Biochemist: The target is the C-type lysozyme inhibitor domain-containing protein from Budvicia aquatica.

Target sequence: MKKILLGFMLCFLSPFVGANDKVIFECVLKAHNEKITLTRNDQVIYVSYSTPEEAKMEEGGRYISLVLGSDLIQQAILGNTSQGFSMYTLKFQSDEMATPHYIDYEWNEGKYSASYYAMNEKADRVNSSDCLPQTIKADGILLSSGIDGVPEMQ

Starting minibinder: MLEEVIKFLVKQKFEEAKKKGFTSSEFGDLILEEYKKWHKREHGEPKNIKKYLDDFWKARVVGRKLYLLMLEQ

Predicted complex (target, then binder):
Amino acid sequence: MKKILLGFMLCFLSPFVGANDKVIFECVLKAHNEKITLTRNDQVIYVSYSTPEEAKMEEGGRYISLVLGSDLIQQAILGNTSQGFSMYTLKFQSDEMATPHYIDYEWNEGKYSASYYAMNEKADRVNSSDCLPQTIKADGILLSSGIDGVPEMQ
Amino acid sequence: MLEEVIKFLVKQKFEEAKKKGFTSSEFGDLILEEYKKWHKREHGEPKNIKKYLDDFWKARVVGRKLYLLMLEQ
């Protein structure tokens, strides 16, 4: 009994808790309950997508790899807390994508919101979905300095 | 240049949008559509709109920013 409890406590103190610190942004989109996750491994940003159905499969979901320094990813930070709001937008487009896609993340007077959308070849905002607010998980850097190594939108 | 056009469009649309209770996202979409109209008048129907997608995206984002700034004033 005591040996088993000590083993469980040691497992809880393992580095696996630190592994979640690599998630930059995550939410569940209202449309189709699709989970979108933004992670970083060294110089690569991964954008992962999964529906609940895909999450049950061994192949699970889809992802896009965005190598920093290739200009496939840009960001913008607008406003700050002294103005009562702060806004972050991530723009990304891999070679397989016809048009860029965007993640918007906003703080406005104590409320957090986020959404995902594309902009088509006619410059219409399409396929927009809001995040379920309770599912938003975001690194604090997004509303302050942004993701290190991602260029500012010009 | 781009920002000056957006400021002008925002000033034209702000009061009606505020009265209707637009969110920043809804206002951004309005400014995007107005900027697309301005761009068409200035440059004609674009043959390669991909060259201008960043400008259209900026129109929306700056429009959202200006809306929130003006709401606080």

Structural biologist: Every structure and every effect on binding here is a computed prediction, not a measurement.

Biochemist: What does the first step, p.Asp54Gln in the binder's third helix, do?

Structural biologist: It is predicted to stabilize the complex greatly, and it is carried forward. Asp54 forms a salt bridge with target Lys91, whereas glutamine hydrogen-bonds to both Lys91 and Gln74, probably helped by its longer reach. Nearby, binder Trp57 loses target Met119 but gains packing against Gln74 and a hydrogen bond to Thr89.

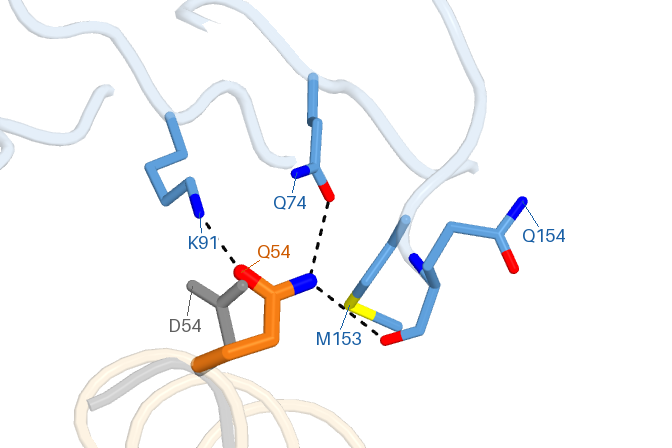
The p.Asp54Gln edit, with the old side chain gray, the new one orange, and target residues including Gln74 and Lys91 blue. The close-ups each come from a single predicted structure, whose polar contacts are dashed; a bond that most other predictions lack is treated as absent in the text.

Biochemist: And p.Arg60Tyr, in the same helix?

Structural biologist: Expected affinity is about level with the best design so far, so arginine stays. Tyrosine gives up a salt bridge to target Asp104, but replaces a like-charge encounter with target Arg125 with a hydrogen bond. These effects may cancel.

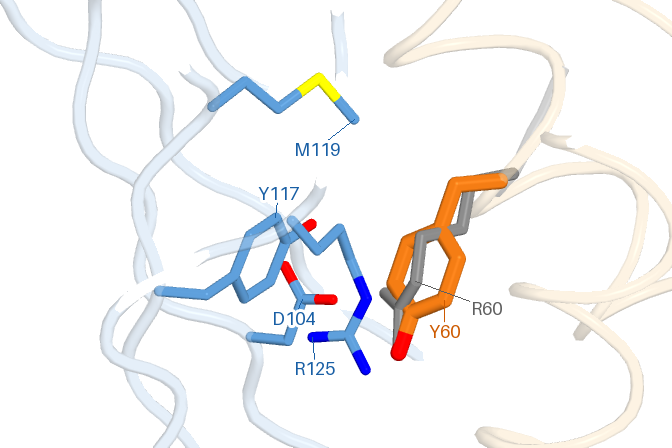
The p.Arg60Tyr edit beside target Asp104, Tyr117 and Arg125.

Biochemist: What about p.Leu32Phe, in the second helix?

Structural biologist: It is expected to reduce affinity sharply and is dropped. Leucine rests on target Met119, and phenylalanine also reaches Ala123 and Arg125. However, binder Lys36 and Ile49 both lose touch with target Lys122, suggesting that the ring displaces its surroundings.

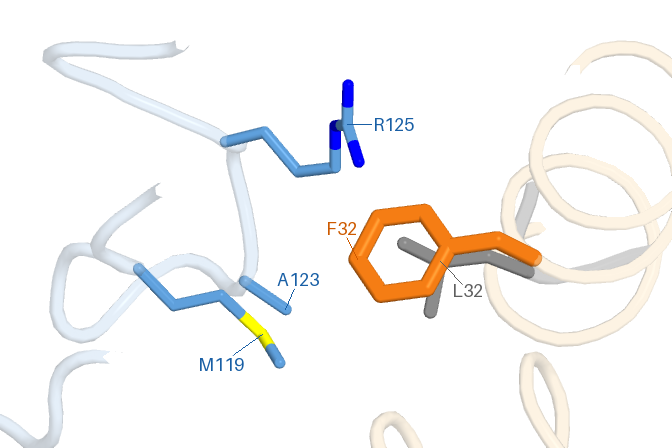
The p.Leu32Phe edit with target Met119, Ala123 and Arg125.

Biochemist: Back in the third helix, how does p.Trp57Ile fare?

Structural biologist: It is predicted to destabilize the complex severely, so tryptophan remains. The indole lies against target Gln74, Thr89, Lys91, Tyr102 and Met153, a surface isoleucine is probably too small to cover. The variant cannot be placed reliably, so its contacts are unknown.

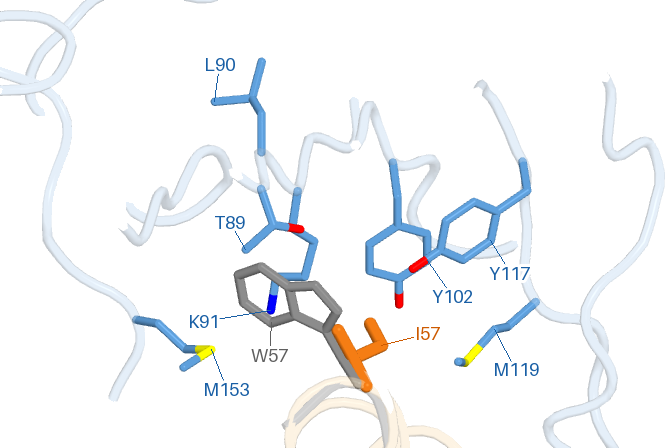
The p.Trp57Ile variant laid onto the earlier design's pose, near target Thr89, Lys91, Tyr102 and Met153.

Biochemist: And next door, p.Lys58Trp?

Structural biologist: This step is expected to reduce affinity greatly and is set aside. Lysine contacts target Met153 and Gln154, hydrogen-bonding to the latter's backbone. Tryptophan settles on target Ala76 instead, while binder Trp57 loses its Gln74 contact and Thr89 hydrogen bond. The added bulk may disturb that neighbor.

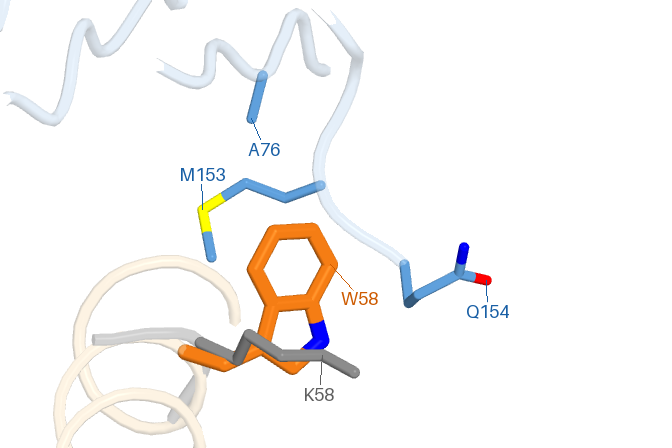
The p.Lys58Trp edit with target Ala76, Met153 and Gln154.

Biochemist: What happens with p.Phe56Pro?

Structural biologist: Proline is predicted to destabilize the complex and is not kept. Either residue touches target Ala123, but contacts elsewhere slip, including binder Lys58's packing against target Gln154. Proline lacks a backbone amide hydrogen and may distort the third helix.

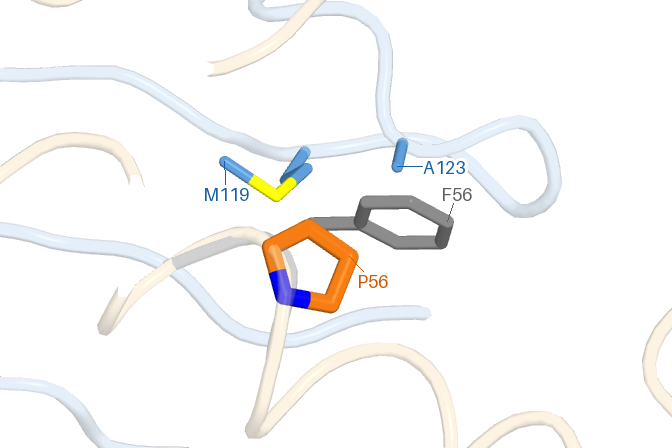
The p.Phe56Pro edit near target Met119 and Ala123.

Biochemist: Farther along that helix, what of p.Lys65Thr?

Structural biologist: Predicted stability hardly moves, and lysine stays. Both side chains lean on target Leu78 and Phe85, so this hydrophobic patch seems not to need lysine's charge.

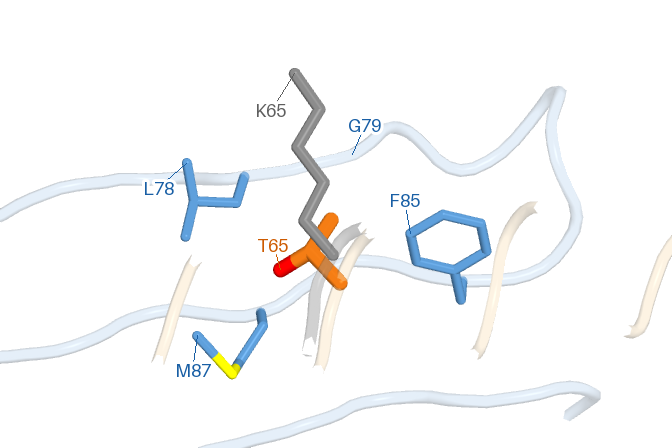
The p.Lys65Thr edit beside target Leu78 and Phe85.

Biochemist: And p.Leu69Asn, a turn later?

Structural biologist: Affinity is expected to stay much the same, so leucine is retained. Asparagine meets target Phe85 just as leucine does, which suggests a tolerant contact.

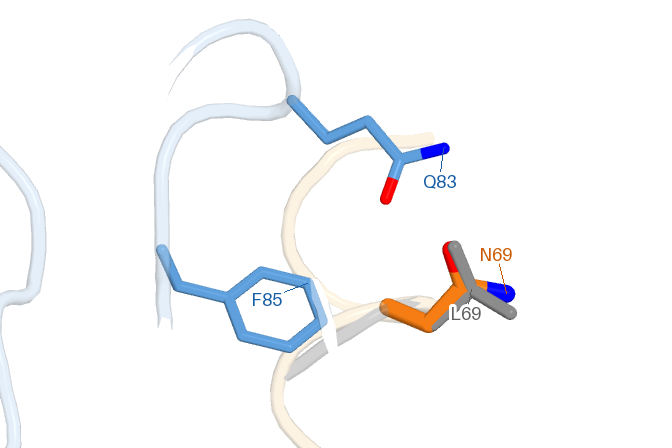
The p.Leu69Asn edit with target Gln83 and Phe85.

Biochemist: What does p.Asp29Gly do in the second helix?

Structural biologist: It is predicted to destabilize the complex greatly and is discarded. Asp29 forms a salt bridge with target Arg125. Glycine removes the charge and may loosen the helix, though no dependable bound arrangement emerges to inspect.

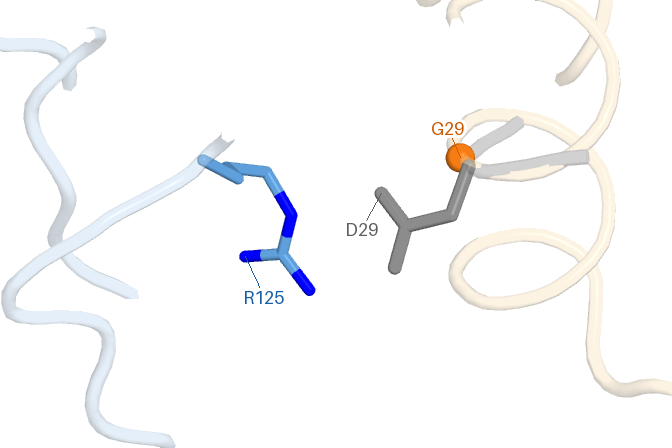
The p.Asp29Gly edit near target Arg125.

Biochemist: And p.Asp29Gln at the same position?

Structural biologist: That too is expected to reduce affinity sharply, so aspartate stays. The binder's placement is again uncertain. Since glutamine suits helices, losing the charge opposite target Arg125 is the likelier explanation for both results.

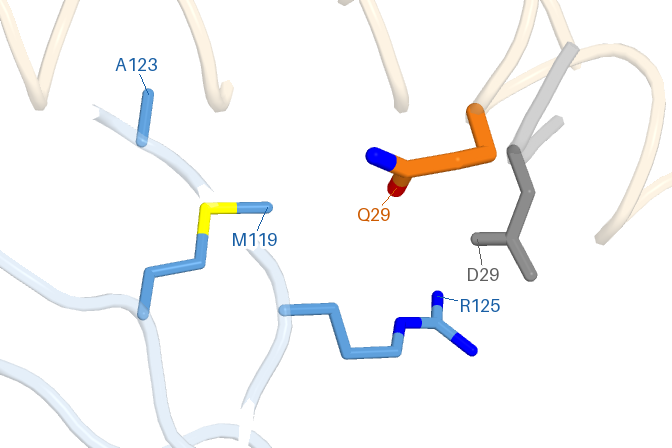
The p.Asp29Gln edit with target Met119, Ala123 and Arg125.

Biochemist: How about p.Glu72His, near the binder's C-terminus?

Structural biologist: It is expected to enhance affinity and joins Gln54 in the best design so far. Glutamate sits close to another negative charge, target Glu109. Histidine nestles against target Gly84, Phe85 and Glu109 and hydrogen-bonds to Asn108 and Glu109. Relieved repulsion and new contacts probably both help.

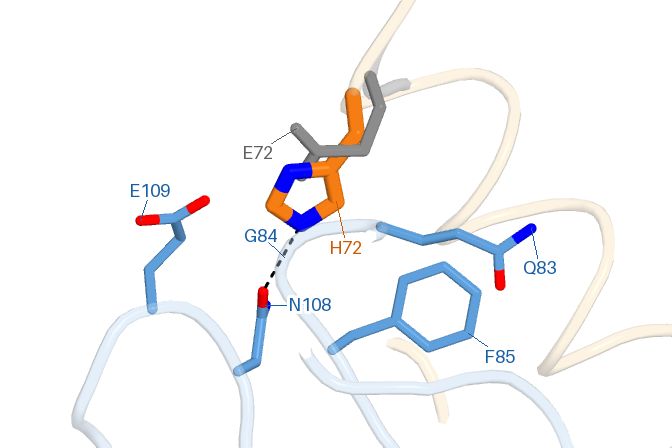
The p.Glu72His edit among target Gly84, Phe85, Asn108 and Glu109.

Biochemist: On that background, what does p.Lys65Ala do?

Structural biologist: It leaves predicted stability essentially unchanged and is not adopted. Alanine keeps lysine's contact with target Leu78 but lets go of Phe85 and Met87. As with threonine, a long side chain appears dispensable.

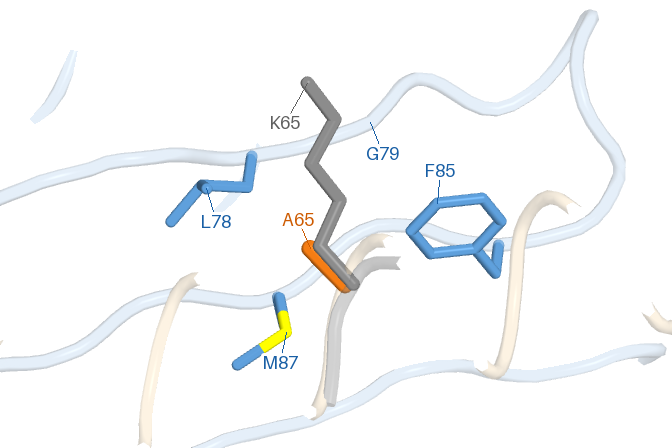
The p.Lys65Ala edit beside target Leu78, Phe85 and Met87.

Biochemist: What about p.Gln54Asn?

Structural biologist: This step is predicted to destabilize the complex, so glutamine stays. Asparagine retains the hydrogen bond to target Lys91 but loses the one to Gln74. One methylene shorter, it apparently cannot span both.

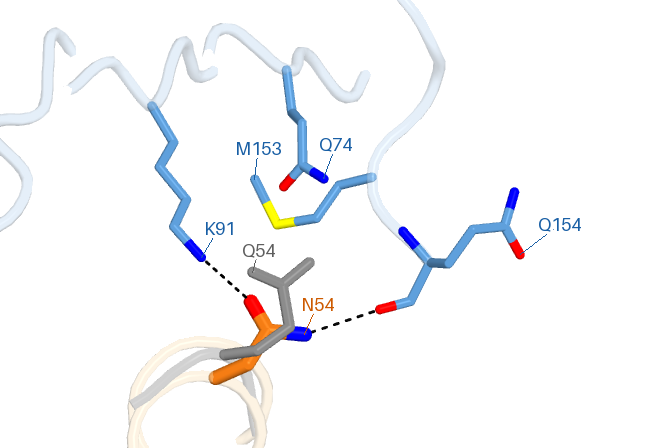
The p.Gln54Asn edit with target Gln74 and Lys91.

Biochemist: And p.Trp57Tyr?

Structural biologist: Tyrosine is expected to reduce affinity greatly and is rejected. It keeps target Tyr102 and Met153 and adds Met119, but loses Gln74, Thr89 and Lys91. Binder Gln54 also loses its bond to target Gln74. An aromatic ring alone seems insufficient without the indole's shape and hydrogen bond.

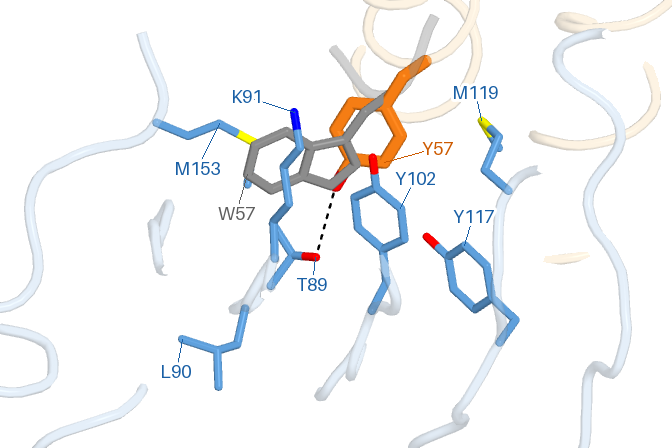
The p.Trp57Tyr edit among target Thr89, Tyr102, Met119 and Met153.

Biochemist: How does p.Gln54Asp compare with the best design so far?

Structural biologist: Restoring aspartate is predicted to destabilize the complex, and glutamine is kept. The salt bridge to target Lys91 returns at the cost of the Gln74 hydrogen bond, again suggesting that reaching both partners matters more than charge.

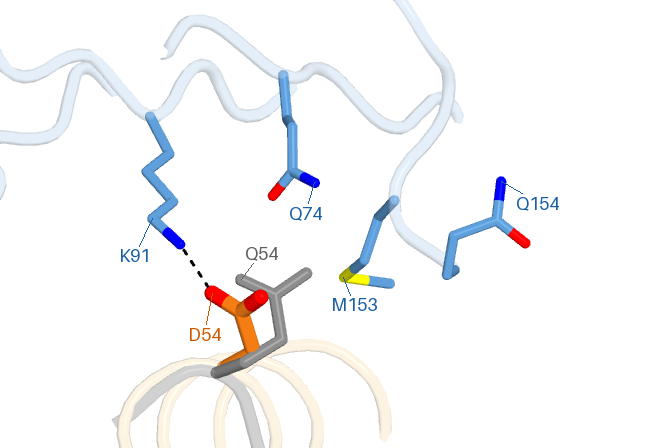
The p.Gln54Asp edit near target Gln74 and Lys91.

Biochemist: What does p.Phe56Ala do?

Structural biologist: It is expected to enhance affinity and is carried forward. Phenylalanine touches target Ala123, whereas alanine touches Met119, and binder Tyr52 takes over the Ala123 contact. Binder Lys36 loses a hydrogen bond to target Lys122's backbone. These shifts do not clearly explain the gain, but alanine may ease crowding while, unlike proline, supporting the helix.

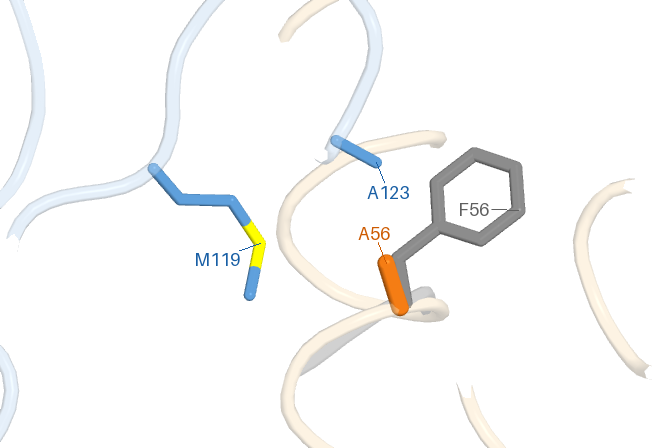
The p.Phe56Ala edit beside target Met119 and Ala123.

Biochemist: Which design is best overall?

Structural biologist: The one combining p.Asp54Gln, p.Phe56Ala and p.Glu72His. It is predicted to form a far more stable complex than the starting design, with a confidently modelled interface.

Its sequence: MLEEVIKFLVKQKFEEAKKKGFTSSEFGDLILEEYKKWHKREHGEPKNIKKYLQDAWKARVVGRKLYLLMLHQ

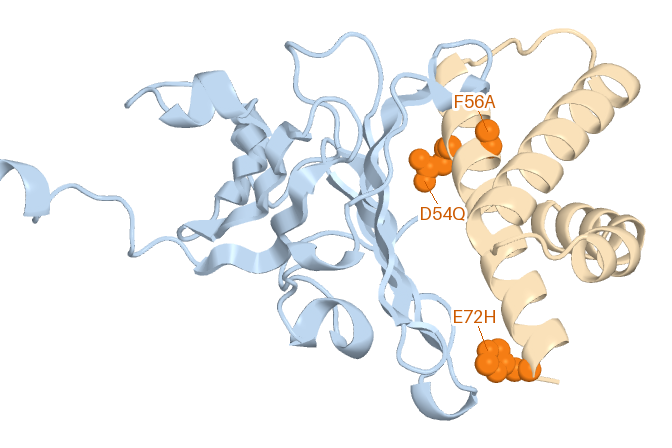
The whole final complex, with the target pale blue, the binder pale orange, and side chains that differ from the start as orange spheres.

Biochemist: So what does this target want from a binder?

Structural biologist: The predictions favor tryptophan at binder position 57, covering the target's strands around Thr89 and Tyr102, and aspartate at 29, opposite target Arg125. They prefer glutamine at 54 to span target Gln74 and Lys91, histidine at 72 beside target Glu109, and a small, helix-friendly alanine at 56. Binder positions 60, 65 and 69 tolerate the replacements tried.

They argue against bulky rings in place of binder Leu32 or Lys58, smaller residues at 54 or 57, a neutral residue at 29, proline at 56, and an acid at 72.